Scientist: An aspartate stands out in one of the target's loops, an acidic residue beside glycine, leucine and proline. The target is the protein component of ribonuclease P from Chloroflexota, possibly just one domain of it: MRGEQYLTKNKQYEAVYHNGNYQAGKELVFRILPNGLDFSRCGIVVSRNVGKAVVRNKVKRRVREILGKITLHPGFDIVVIARASAAEAKYSEIKKTAEDILLRAGLLAGEYEGSSSKTD

The starting design is an 87-residue minibinder: MSPREKAELARRIIRELREILGALGYEQMGLQQKLNASSDGAEREEIERRIQEVVEAMRRVIRAIRFVRRLRRAYERQAEEEERAAQ

Predicted starting complex, target first:
């Protein structure tokens, strides 16, 4: 739906950076902040220590693709920060890290919204 | 009430619902943090139950926001058509 909208304003990024809940994995760090909206928004930042601009852009594109395939619970602004290990990780490893973090944070929609809907 | 006045009321209702949703989001995150830090089985079960209640409340508020937004849009279209017809 709209759970994959992007953060577009510096003030949105700053709010999440300063006030967001911190969740870390091997390849990714998430900062998560309630936004009071009926959709979620994502921003992706690649740490400078990941590598040169070409490498950072490739990592950013891969993370964006992974997040685009995840269904998020609405109501949160999220900044995803790629760590240096993301440059060497497999797609499946980054995806699992993102899903694990989002599960621990309670943001995977399938866990709360419809994981058991087939029984009804 | 005129369609414009109904649209304005709908905007105010959406703003209030968004404030409620934001507060529920903070409560959910706080409970999730407590769950992640807890190792006591009974405590974890109680926290999980409270999380389920908060998430369901969030779902209800989201549905209300979406419904009222649809009404707001309809009233806005109606107001625009009435204004054109009066030209």
């Amino acid at each position: 739906m709209r759970g994959e909208q992007y953060l577009t304003k510096n003030k949105q990024y700053e709010a999440v950076y300063h006030n967001g809940n911190y969740q870390a994995g091997k390849e990714l760090v998430f900062r998560i902040l309630p936004n009071g909206l009926d959709f979620s928004r994502c921003g992706i930042v690649v740490s400078r220590n990941v590598g040169k601009a070409v490498v950072r852009n490739k990592v950013k594109r891969r993370v964006r693709e992974i997040l685009g395939k995840i269904t998020l619970h609405p109501g949160f602004d999220i900044v995803v920060i790629a760590r240096a290990s993301a440059a060497e990780a497999k797609y499946s490893e980054i995806k699992k890290t993102a899903e694990d973090i989002l599960l621990r944070a309670g943001l995977l929609a399938g866990e709360y919204e419809g994981s058991s809907s087939k029984t009804d | 009430m005129s369609p414009r006045e109904k649209a304005e009321l709908a905007r105010r209702i959406i703003r209030e619902l968004r404030e409620i949703l934001g507060a529920l989001g903070y409560e959910q995150m706080g409970l999730q943090q407590k769950l992640n830090a807890s190792s006591d089985g009974a405590e974890r079960e109680e926290i999980e139950r409270r999380i389920q209640e908060v998430v369901e409340a969030m779902r209800r508020v989201i549905r209300a926001i979406r419904f009222v937004r649809r009404l707001r849009r309809a009233y806005e279209r109606q107001a625009e058509e009435e204004e054109r017809a009066a030209q």

How does it sit?

Colleague: All structures and binding effects here are computed predictions, not measurements. The binder's first helix lies along target residues 32 to 37, where a strand becomes a loop, and reaches the helix end at R104 and A105. Its second helix faces that aspartate, D38, plus H73, P74 and F76. Each trial edits the best design so far, the reference.

Scientist: What about Y26→F and Q28→Y in the first helix, with V55→K in the second?

Colleague: The set is superior by the score and becomes the reference. F26 still lies against target L33 and P34, without needing a hydroxyl. Y28 trades a hydrogen bond to the target's A105 backbone for one to G106 and adds packing on F76, plausibly a good use of its ring. K55 only grazes target H73, where valine packed, and binder Q32 loses its bond to R104. No edit can take sole credit.

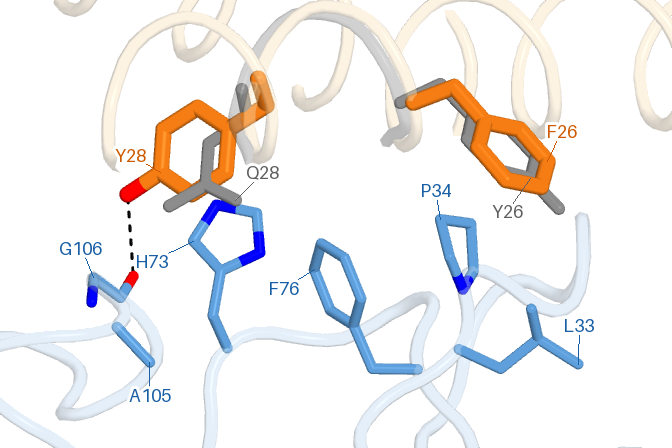
Q28→Y and Y26→F near target L33, P34, F76 and G106, with old side chains gray, new ones orange and target residues blue. These views use one predicted model apiece and draw its polar contacts as dashes; the discussion ignores those that don't recur across predictions.

Scientist: And L21→F, F26→M and M29→I, all in the first helix?

Colleague: They are predicted to destabilize the complex greatly. F21 gains target P34 and G75 but leaves L37, M26 gives up L33, and I29 gives up P34. Binder R66 also loses its hydrogen bond to the D38 backbone. Though still hydrophobic, these shapes seem to fit less well.

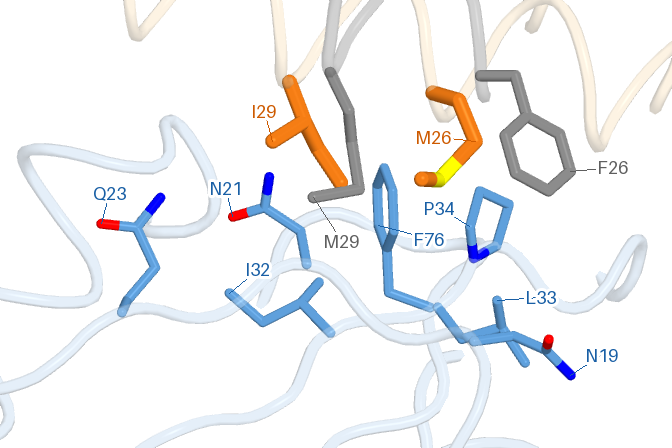
M29→I and F26→M beside target I32, L33, P34 and F76.

Scientist: In the second helix, how do I62→L and R66→F fare?

Colleague: Far inferior by the score, with no reliable placement on the target. I62 packed on target D38 and P74, while R66 both salt-bridged D38 and hydrogen-bonded to its backbone. Phenylalanine's side chain can form neither bond, a likely cause.

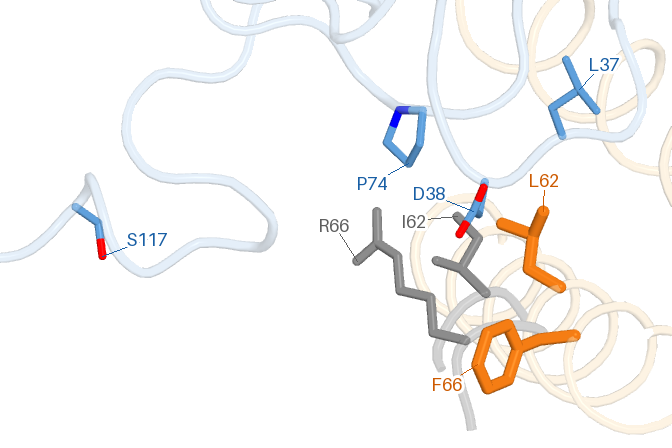
I62→L and R66→F near target D38 and P74.

Scientist: What follows from M29→E with A79→V?

Colleague: A large predicted destabilization, and again the binding mode is uncertain. Binder M29 nestled among target N21, I32, P34 and F76, a mostly nonpolar patch that probably resists a charge. A79, in the second helix, had no lasting target contact.

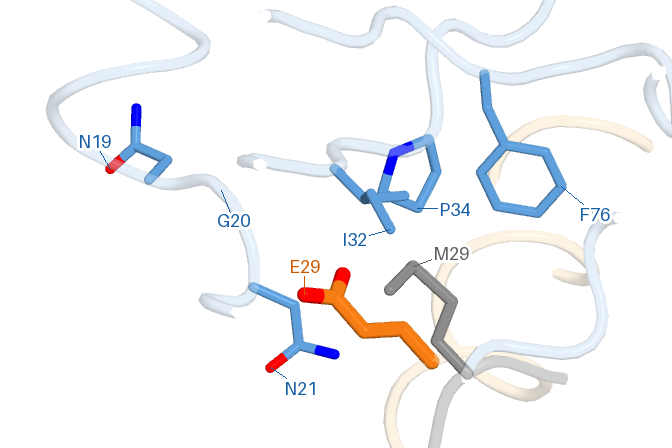
M29→E among target N21, I32, P34 and F76.

Scientist: Suppose it is M29→S, with R59→I in the second helix?

Colleague: That is also far inferior by the score, and no dependable arrangement emerges. Serine is probably too small and polar to replace methionine, but isoleucine also removes R59's salt bridge to target E113, so the cause is unresolved.

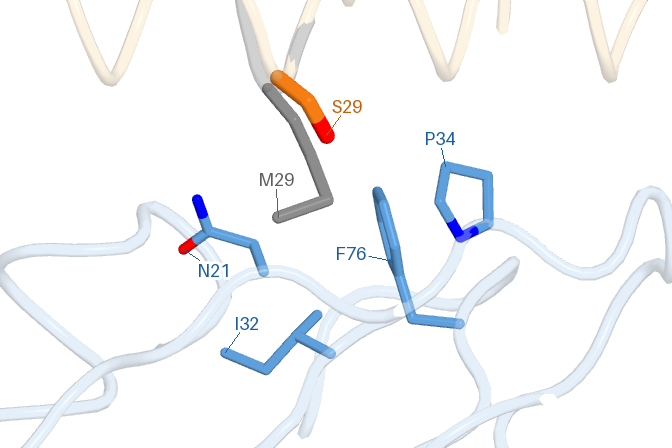
M29→S near target I32, P34 and F76, with the variant laid onto the earlier design's pose.

Scientist: What do F26→L and N36→A do to the first helix's fit?

Colleague: The complex is predicted to be much less stable. L26 keeps target P34 but misses L33, as methionine did. Alanine cannot supply the hydrogen bond from binder N36 to the target's R104 backbone. Either loss could matter.

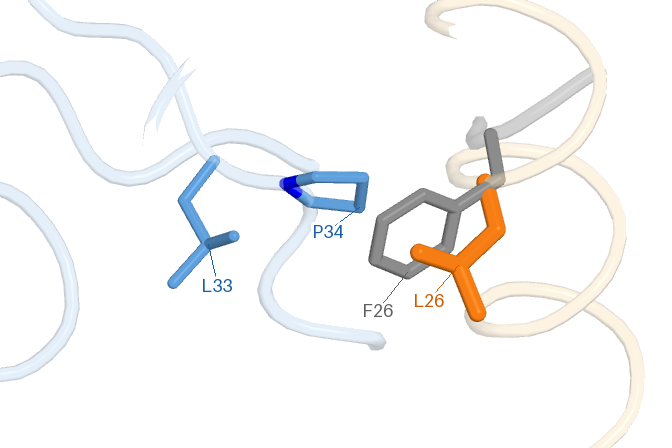
F26→L beside target L33 and P34.

Scientist: And R18→Q, L21→Y and F26→M along that helix?

Colleague: By the score, this variant is greatly inferior. Y21 adds packing on target P74 and G75 and bonds to the P74 backbone, but the shorter Q18 no longer reaches L37, and M26 again misses L33. The added contacts apparently don't compensate.

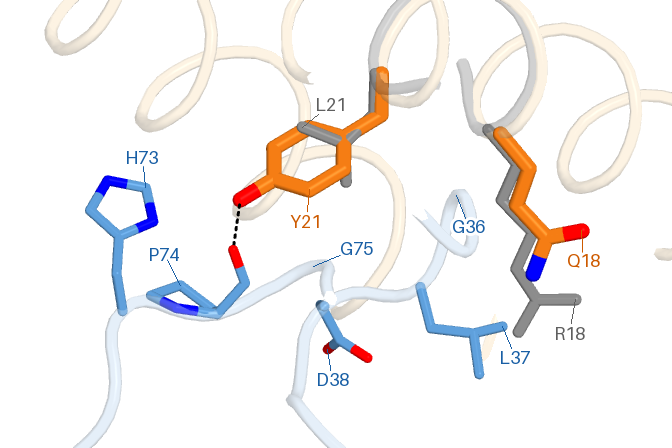
L21→Y and R18→Q near target G36, L37, P74 and G75.

Scientist: What about R18→M alone?

Colleague: It is predicted to destabilize the complex sharply. The binder sits differently: R18 lay on target G36 and L37, whereas M18 meets L103, L108, A109 and Y112. Perhaps the nonpolar side chain favors that greasier surface, while arginine helps preserve the original orientation.

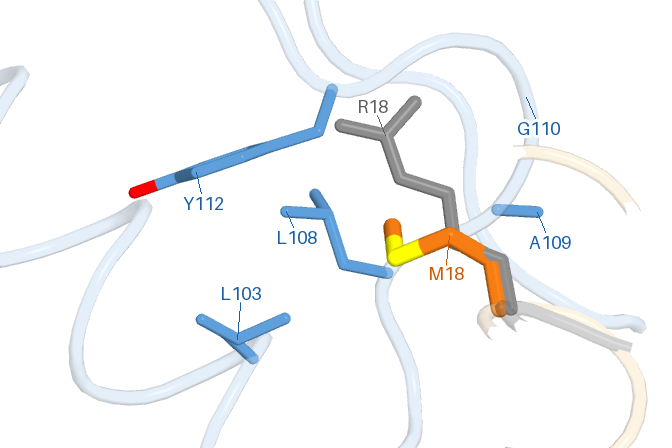
R18→M near target L103, L108, A109 and Y112, with the old binder laid onto the new pose.

Scientist: How about Q32→M in the first helix, with M58→Q and R69→E in the second?

Colleague: That combination is inferior by the score. M32 keeps glutamine's packing on target A105 and G106. Q58 hydrogen-bonds to target H73 but gives up methionine's packing on H73 and F76. E69 loses arginine's salt bridge to D38, which it would tend to repel, and binder I65 also parts from D38.

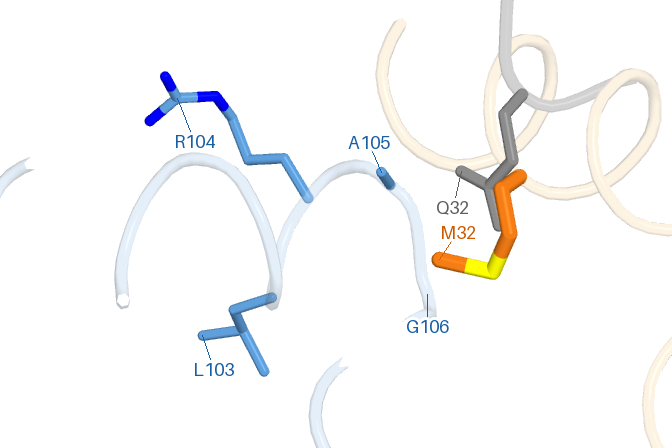
Q32→M beside target R104, A105 and G106.

Scientist: And I62→V with R66→S?

Colleague: A large loss of stability is predicted. V62 still packs on target D38 and P74, but S66 hardly reaches D38. Losing arginine's length and charge is the likelier explanation.

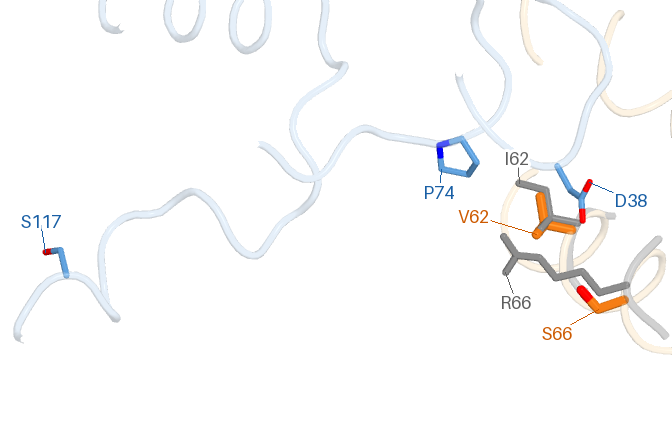
I62→V and R66→S near target D38 and P74.

Scientist: What happens with G22→Y in the first helix, plus I62→F and R66→Y?

Colleague: The result is far inferior by the score. Y22 covers target P34, N35 and G36, where glycine made little contact, and F62 retains D38 and P74. But Y66 finds no stable partner and binder I65 comes off D38, again suggesting that the aspartate matters.

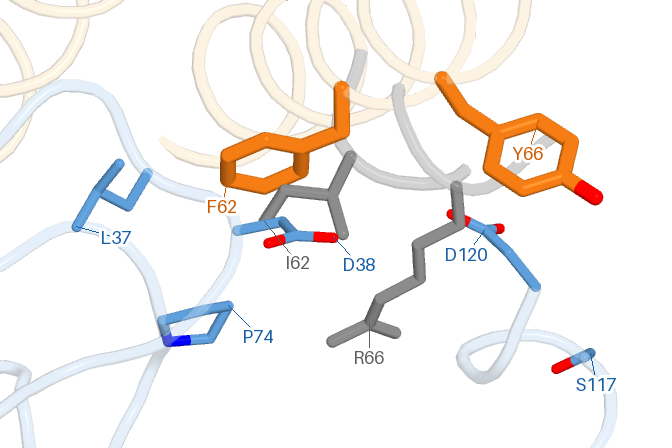
I62→F and R66→Y near target D38 and P74.

Scientist: In the first helix, what of L21→N with G22→K?

Colleague: These are predicted to stabilize the complex, and both join the reference. Binder N21 stays on target G36 and replaces packing on L37 with a hydrogen bond to its backbone. K22 rests on target P34. An amide suits exposed loop backbone, and lysine favors a helix more than glycine does, so either may help.

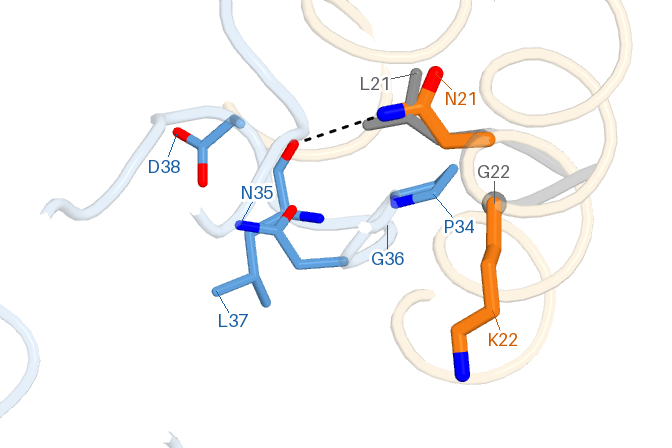
L21→N and G22→K along target P34, N35, G36 and L37.

Scientist: Then binder N21→E, with R59→S and R69→T?

Colleague: Far inferior by the score, with no trustworthy pose. Glutamate lacks the amide with which asparagine could donate a bond to the target's L37 backbone, and threonine cannot salt-bridge D38 as R69 did. R59 has no persistent contact in this reference, making the other edits likelier causes.

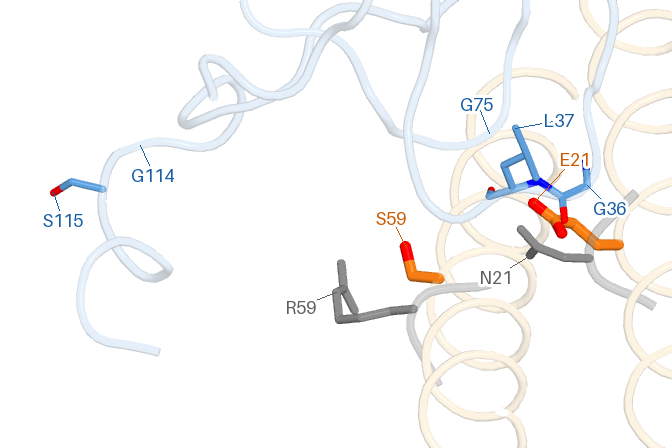
Binder N21→E and R59→S, with target G36, L37, G75 and G114.

Scientist: How does Q32→Y do alone?

Colleague: It is superior by the score and is carried forward. This first-helix tyrosine packs on target A105 and G106, just as glutamine did, so the contacts don't explain the gain. A broad ring may cover those small residues better.

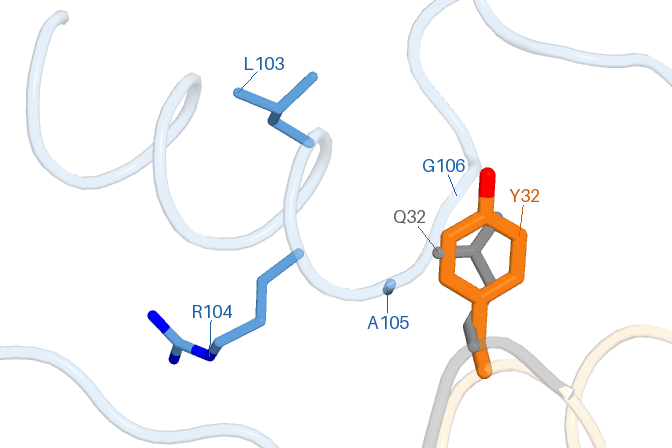
Q32→Y beside target R104, A105 and G106.

Scientist: And R66→Y alone?

Colleague: The prediction is strong destabilization. The salt bridge, backbone hydrogen bond and packing with target D38 all disappear, and binder I65 loses D38 too. This isolates position 66, supporting the inference that arginine's loss also hurt the earlier combinations.

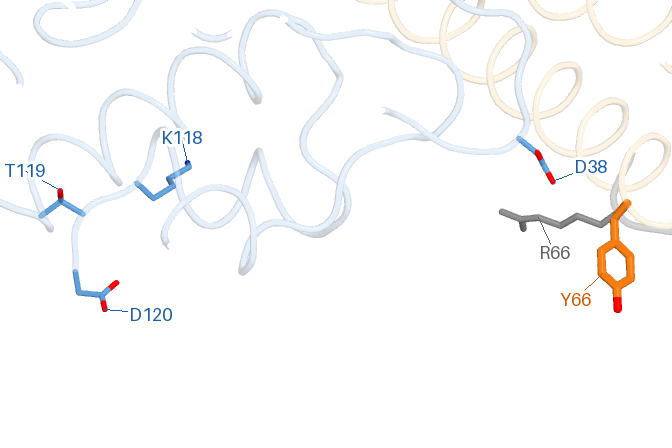
R66→Y near target D38, K118 and D120.

Scientist: What about M58→H in the second helix?

Colleague: It is inferior by the score. Histidine shifts to target P74, abandoning methionine's packing on H73 and F76. Binder Y28 loses F76 as well, though binder N21 gains a bond to the target's G36 backbone. As with glutamine, a more polar side chain seems a poorer match for those rings.

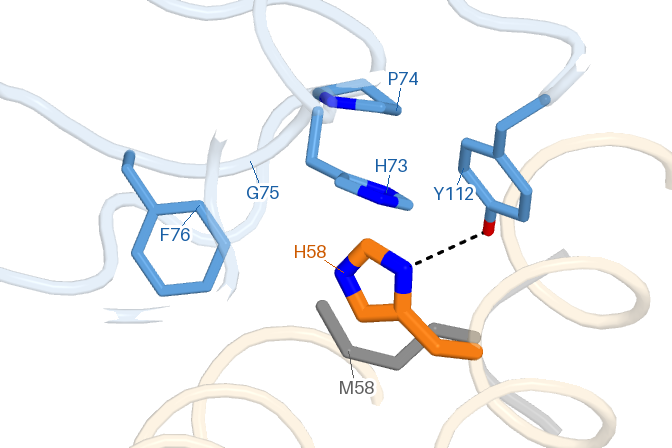
M58→H among target H73, P74 and F76.

Scientist: Which design is best overall?

Colleague: The one carrying Y26→F, Q28→Y, V55→K, L21→N, G22→K and Q32→Y. It is far superior to the start by the score, and its interface is predicted with confidence: MSPREKAELARRIIRELREINKALGFEYMGLYQKLNASSDGAEREEIERRIQEVKEAMRRVIRAIRFVRRLRRAYERQAEEEERAAQ

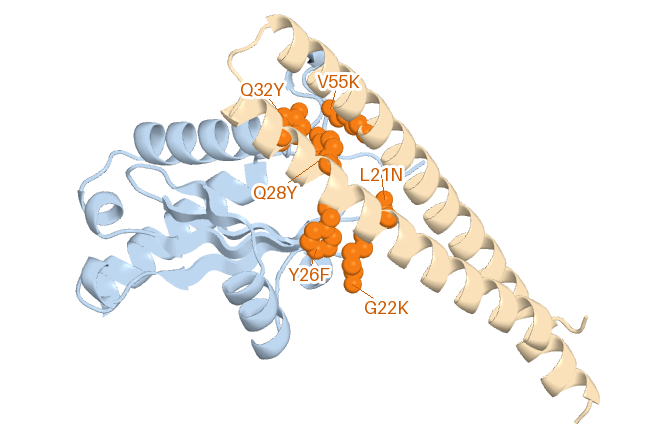
The whole final complex, with the target pale blue, the binder pale orange and side chains that differ from the start as orange spheres.

Scientist: So what does this target want from a binder?

Colleague: The predictions favor positive charge at target D38, from binder R66 and probably R69, with I62 and I65 packing alongside. They favor flexible, nonpolar methionines at binder 29 and 58, both reaching target F76. Aromatic rings suit binder 26, over target L33 and P34, and binder 28 and 32, near G106. The target's loop around G36 and L37 suits binder R18, N21 and K22, while binder N36 offers an amide to the R104 backbone.

Single edits argue against tyrosine at binder 66, methionine at 18 and histidine at 58. Combined edits suggest, less firmly, avoiding acidic residues at 21, 29 and 69, a small polar residue at 29, large rings at 21, and losing the ring at 26.